Fitting a helical minibinder to a Eubacteriales regulator

A phenylalanine on one helix of the target, a predicted transcriptional regulator from Eubacteriales, lay against the third helix of an 81-residue minibinder. The binder's other two helices met mainly the target's C-terminal region. All structures and binding outcomes here were computed, not measured.

Target sequence: MEQDIRSLTGSEWSLMECLWEDSPRSSMQVVSDLKRRVGWSKSTTLTMLRRMASKGLLKSTSEGGTRLYSPNLKREEATAKETKEFLDKVYQGSVSLMMSSMAENRELTQEEIDELYEILRKAEEGQK

Starting binder sequence: SDSPESRRERREKVADIIGRIIDILSEIVDKGKVTPKDKVRLEHVAELARLMMKLFKKHGNPVGFNLAKSLLKHANRLLAN

The predicted pose of the binder on its target:
Amino acid sequence: MEQDIRSLTGSEWSLMECLWEDSPRSSMQVVSDLKRRVGWSKSTTLTMLRRMASKGLLKSTSEGGTRLYSPNLKREEATAKETKEFLDKVYQGSVSLMMSSMAENRELTQEEIDELYEILRKAEEGQK
Amino acid sequence: SDSPESRRERREKVADIIGRIIDILSEIVDKGKVTPKDKVRLEHVAELARLMMKLFKKHGNPVGFNLAKSLLKHANRLLAN
Repeated sequence: MEQDIRSLTGSEWSLMECLWEDSPRSSMQVVSDLKRRVGWSKSTTLTMLRRMASKGLLKSTSEGGTRLYSPNLKREEATAKETKEFLDKVYQGSVSLMMSSMAENRELTQEEIDELYEILRKAEEGQK
Repeated sequence: SDSPESRRERREKVADIIGRIIDILSEIVDKGKVTPKDKVRLEHVAELARLMMKLFKKHGNPVGFNLAKSLLKHANRLLAN
């Protein structure tokens, strides 16, 4: 049984993105940033900082009487784990069956599909 | 006149597109790093996901819209690495 806590909730992801972008940061810098990004209250942000530090997702230090926070989990590690879990679930769900049952009478036009295929070709080739 | 067979074929093409996007994302994740060529590929995946969100919304397909939104989310997260 794995006890890996790198699977972040959506709220945890929002806070981690703040610190992955610019760290270390004080509590009030994180409060200001998350109010701008996602509209969190000061109390919500401070509670999340405390909980996430307790879970080991953040590191904190005290510098000149100010508590500073940094990520204790790399963005690349969190991204890889969450993306792989998502892709595994989509493969299990059979994309073809899901689209067939849900798209009845709501089909895209052939012109719209042709447009999608043109972009897909570029994505597969890796050309600008 | 839009036959039932023609509608089924179009649904199958959309499923094919989604599956091939997933194959691209899986390849990049399994490789463990994002190369400069992979960034170009992911930028096109993000473009594709955004268009799919627009089209699924236009046609009233919330399940397709939410899937495309998730594909976009993960493509963008890989790009931010």

Each step mutated the reference, the best design so far, which was initially the starting binder. All mutations were in the binder.

Carrying D23L/R77M, the binder was unchanged from the reference in predicted binding. Leucine gave up the aspartate's hydrogen bond to target Y91. Methionine lost the arginine's salt bridge to target E82 but lay against W13, T79 and E82. Either these polar links mattered little or new packing offset their loss.

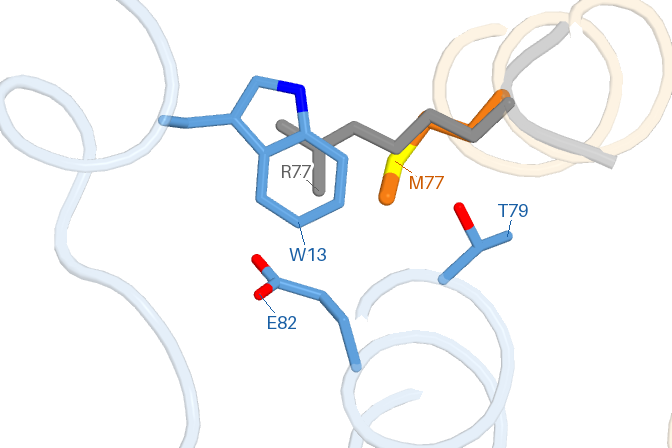
R77M is shown with the old side chain in gray, the new in orange, and target W13, T79 and E82 in blue. Each close-up shows one of several predicted models, with close polar atoms joined by dashes; the discussion ignores those that don't recur across predictions.

The L25V/D30N/L78Q/A80I variant was modelled as neither stronger nor weaker than the reference. The shorter valine still reached target L87, while glutamine traded packing on target T79 for a hydrogen bond to T83. Binder positions 30 and 80 only grazed the target, before and after.

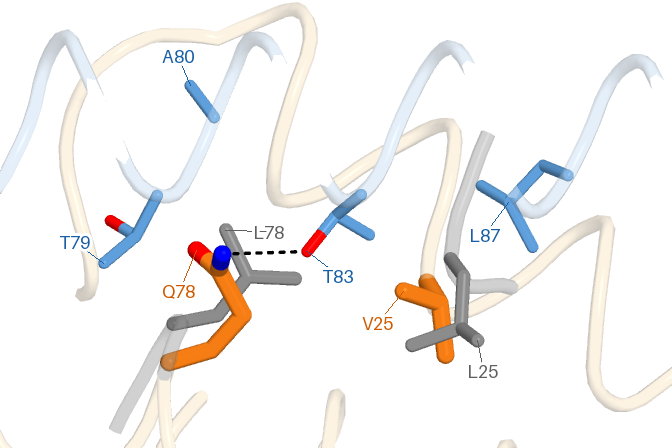
L78Q and L25V appear with target T79, A80, T83 and L87.

Predicted binding strength for I17M/F56M seemed level with the reference. At position 17, methionine kept the isoleucine's contacts with target L116, Y117 and L120, as a flexible hydrophobic chain often can. At 56, it lost the ring's contacts with target M99 and L108 and merely brushed M102.

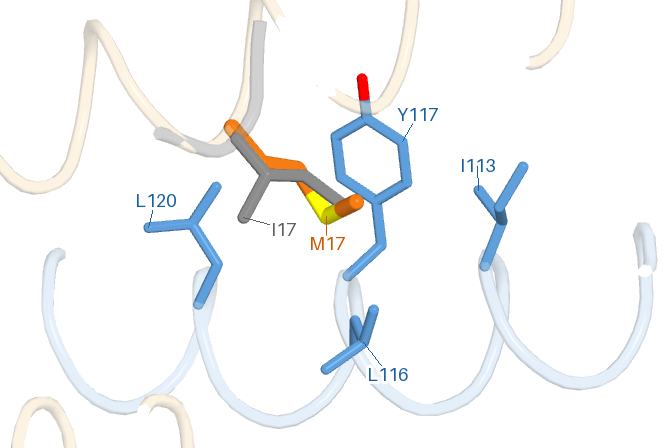
I17M is drawn beside target I113, L116, Y117 and L120.

L48T/A80V was expected to leave the strength of the complex unchanged. The small, polar threonine largely withdrew from target L116, I119 and L120, while valine settled against target R75. A loss at one site may have balanced a gain at the other.

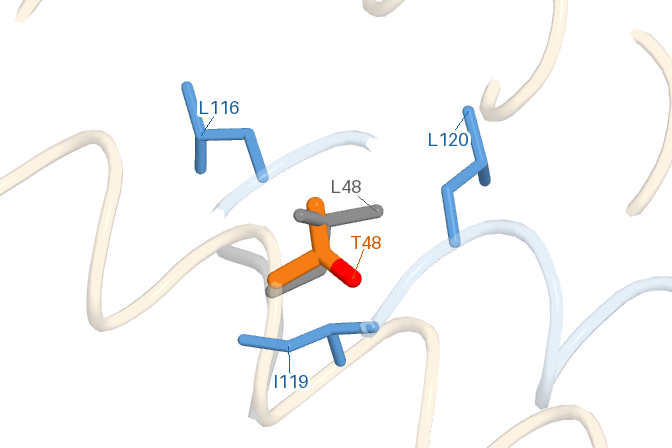
L48T is shown with target L116, I119 and L120.

With D23S/L55H, the binder matched the reference in computed binding. Serine did not keep the hydrogen bond to target Y91. Histidine retained the leucine's contacts with target L108 and E112, left L116 and hydrogen-bonded to E115, suggesting that this partly acidic patch could accept a polar ring.

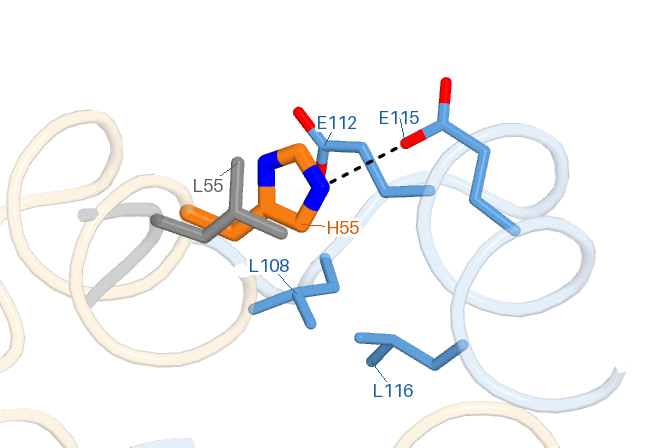
L55H appears among target L108, E112, E115 and L116.

Built from the same reference, K37E/H74F/R77I/L78E was predicted to bind about equally well. Phenylalanine stayed against target T83 and F86 but could not make the histidine's hydrogen bond to T83. Binder position 37 let go of target G126, position 77 of W13 and E82, and position 78 of T79. New contacts arose between the first binder helix and target S94, M98 and S101, possibly compensating.

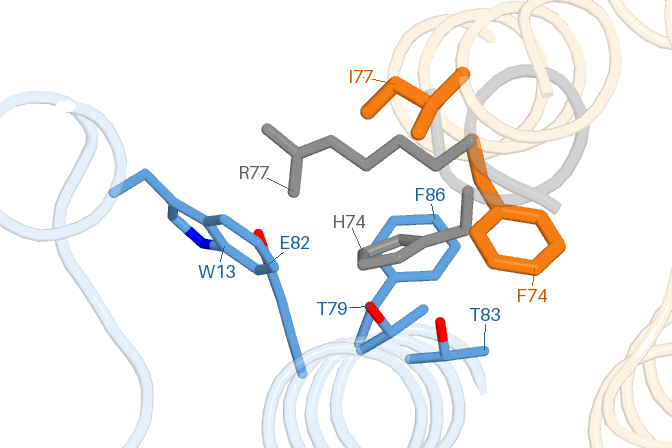
H74F and R77I are drawn with target W13, T79, E82, T83 and F86.

Modelled affinity for R10N/L48M was on a par with the reference. Asparagine preserved the arginine's hydrogen bond to the backbone of target L108 and its contact with I113, though not those with T109 and Q110. Methionine still met target I119 and L120 but left L116. Each mutation thus kept part of the old role.

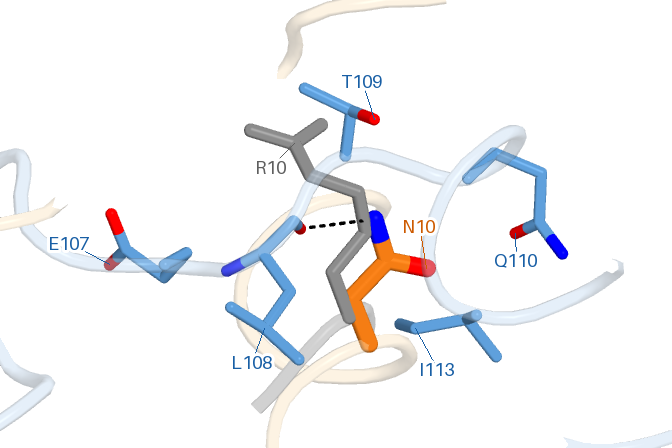
R10N is shown near target E107, L108, T109, Q110 and I113.

R41K/V45A was expected neither to strengthen nor to weaken the complex. Lysine lay along target A123 and G126 as arginine had, without the hydrogen bond to the A123 backbone. Binder position 45 remained at the fringe of the interface.

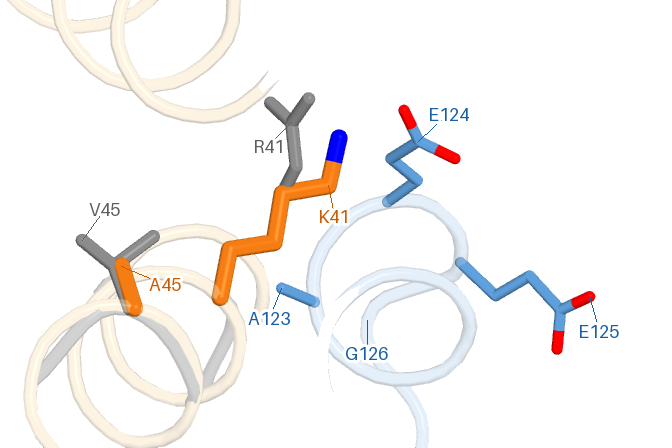
R41K and V45A appear beside target A123, E124, E125 and G126.

Carrying D16E/I17V/R41A/L51I, the binder showed no clear change in predicted binding. Glutamate maintained the hydrogen bond to target Y117, and valine and isoleucine kept their predecessors' partners around target L116. Alanine, the least conservative mutation, lost target A123 and G126 and touched Q127 instead, again suggesting that the arginine was dispensable.

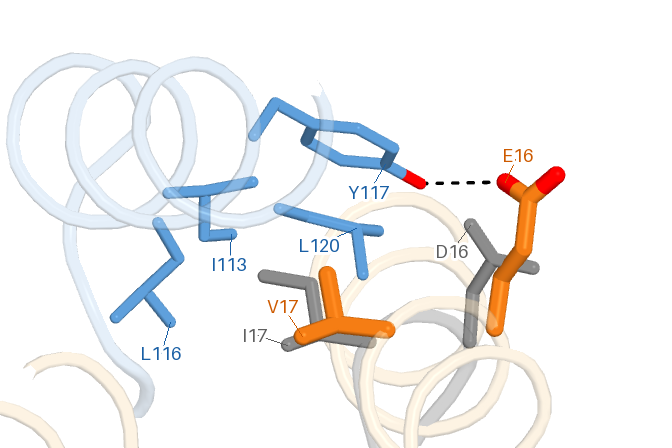
I17V and D16E are shown with target I113, L116, Y117 and L120.

The K13R/R20T variant was computed to be no stronger or weaker than the reference. Arginine kept the lysine's contacts with target Q110, I113 and Y117 and added a salt bridge to D114. Threonine rested on target L120 and E124, but the salt bridge to E124 was gone. The two changes in charge pairing may have cancelled.

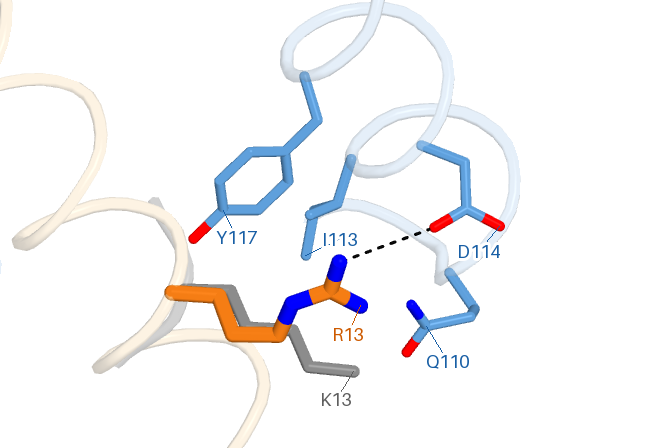
K13R is drawn with target Q110, I113, D114 and Y117.

For V14K/I18L, predicted binding strength stayed near that of the reference. Where valine had touched target I113, the longer lysine ran past M102 and L108 to pair its charge with E107. Leucine held target M99 but lost V95. Binder I22 and D23 also lost contact with target Y91, perhaps offsetting the new salt bridge.

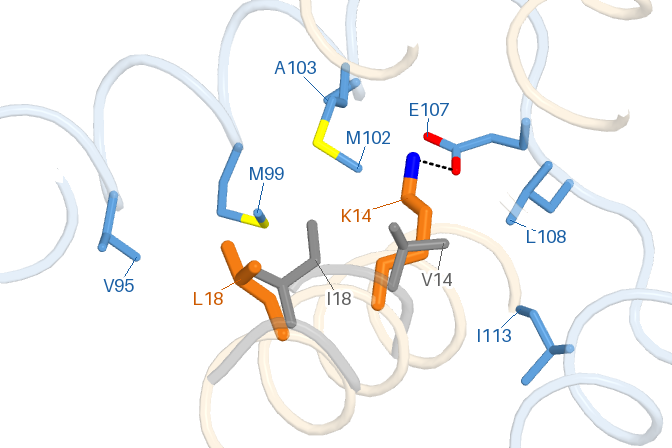
V14K and I18L appear with target V95, M99, M102, E107, L108 and I113.

D23T/L71I was expected to leave the complex about as stable as before. Threonine, like leucine and serine earlier, lacked the aspartate's hydrogen bond to target Y91. Isoleucine took over the leucine's contact with target F86, whose ring apparently accepted either aliphatic shape.

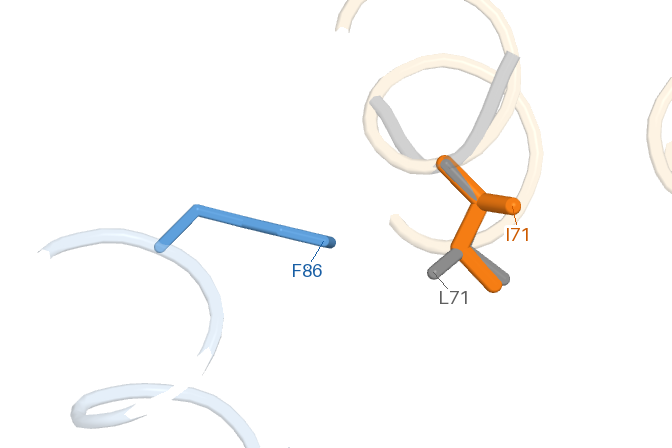
L71I is shown against target F86.

With K37R/H44Y, the binder was comparable to the reference in modelled binding. Arginine remained on target G126 and added hydrogen bonds to the backbone of E124 and E125. Tyrosine kept target K122 and A123 and reached I119, but lost the histidine's hydrogen bond to the Q127 backbone. The added contacts brought no evident net benefit.

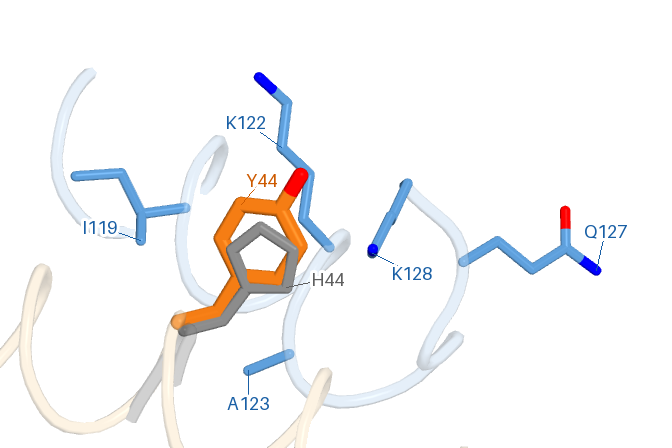
H44Y is drawn beside target I119, K122, A123, Q127 and K128.

The I22A/R50K variant was predicted to be the stronger binder, and it became the reference. Isoleucine had pressed against target L87, V90 and Y91. Alanine touched only Y91, which now hydrogen-bonded to the binder backbone at positions 22 and 23. Binder V14 and F56 also gained contact with target M98. A smaller side chain plausibly let the tyrosine approach the helix more closely. Position 50 had no lasting target contact with either residue, so I22A was the likelier cause, although it was never tested alone.

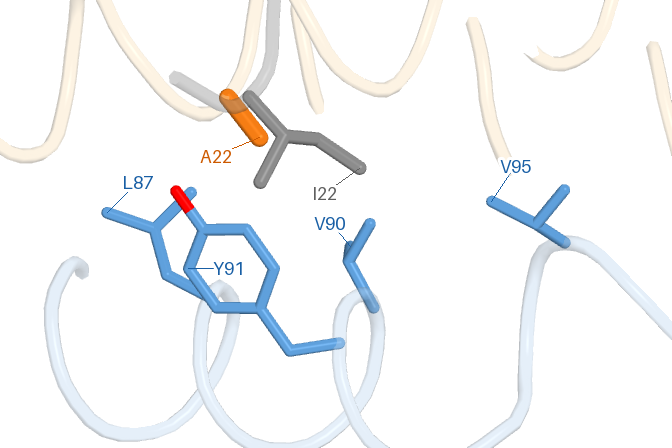
I22A appears with target L87, V90, Y91 and V95.

Computed binding strength for K37R/V40I seemed level with this new reference. Arginine again bonded to the backbone of target E124 and E125, this time leaving G126. Isoleucine extended the valine's contact with target G126 to Q127 and K128. Chain ends are often mobile, which may explain why these contacts added little.

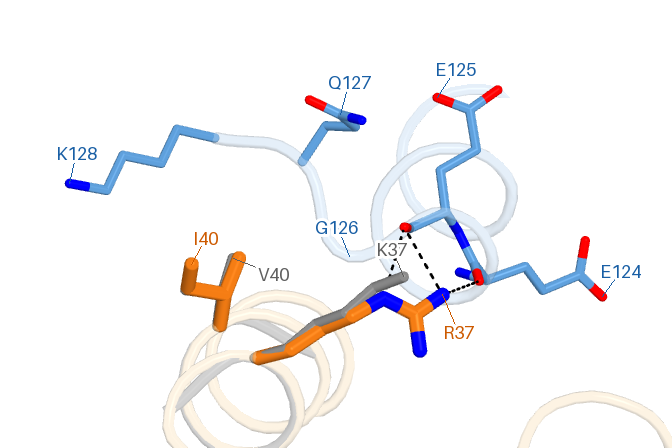
V40I and K37R are shown along target E124 through K128.

A15G/H44Y/M52I/N81L was expected to strengthen the complex, and all four mutations were carried forward. Glycine gave up the alanine's packing on target M99 and only skimmed V95, M98 and M99. Tyrosine again lost the hydrogen bond to the backbone of target Q127, but added I119 and K128 to its contacts with K122 and A123. Isoleucine replaced methionine against target L116. Leucine lost the asparagine's hydrogen bond to target T79 but lay across R75, E76 and T79. Broader packing at both ends of the interface may have helped. No single mutation could be credited, however, and H44Y had brought no gain in its earlier pairing with K37R.

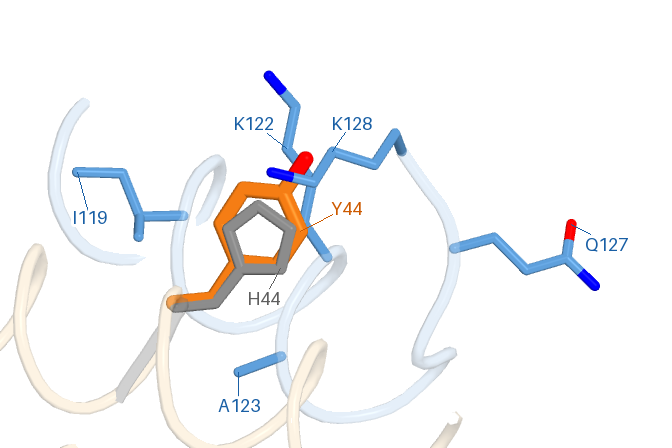
H44Y is shown among target I119, K122, A123, Q127 and K128.

Carrying V29T/L71I, the binder was unchanged in predicted binding relative to the updated reference. Threonine, similar in shape to valine, kept target A80 and T83 but lost K84. Isoleucine once more preserved the contact with target F86.

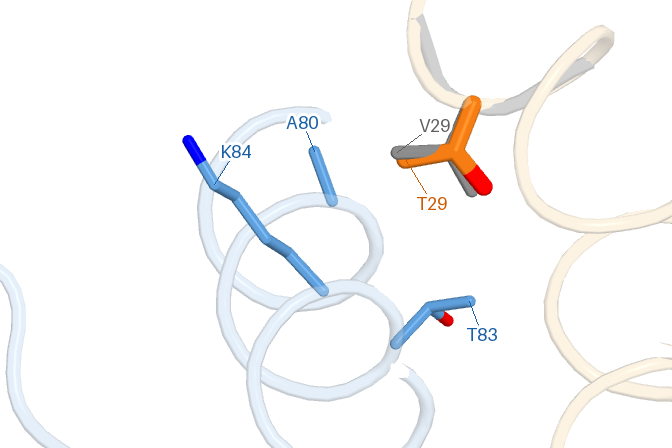
V29T appears beside target A80, T83 and K84.

The best design overall was therefore A15G/I22A/H44Y/R50K/M52I/N81L. It was predicted to bind far better than the starting binder, and its interface was modelled with confidence.

Final binder sequence: SDSPESRRERREKVGDIIGRIADILSEIVDKGKVTPKDKVRLEYVAELAKLIMKLFKKHGNPVGFNLAKSLLKHANRLLAL

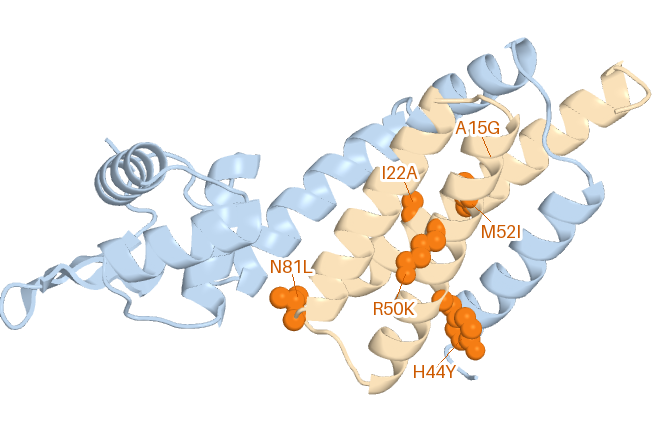
The final complex shows the target in pale blue, the binder in pale orange and the side chains that differ from the start as orange spheres.

For this target, the predictions favored a broad hydrophobic face with polar edges. Nonpolar side chains at binder positions 17, 48, 51, 52 and 55 covered the target helix bearing L116, I119 and L120. Binder V14, I18 and F56 met the patch around target M98, while binder L67, L71 and H74 gathered on target F86. Conservative mutations in these groups were generally tolerated. At the edges, binder R11, R20 and K58 paired with target E107, E124 and E112, respectively, and binder R10 donated a hydrogen bond to the backbone of target L108.

The preferred combination had a small residue at binder position 22, with the backbone open to target Y91, together with glycine at 15, an aromatic ring at 44 and aliphatic side chains at 52 and 81. These preferences emerged in groups and are best applied that way. No step was predicted to weaken binding clearly, so the cautions are modest: avoid restoring bulk at position 22, and avoid relying on extra salt bridges or on hydrogen bonds near the target's C-terminus, since variants that added them showed no predicted gain for it.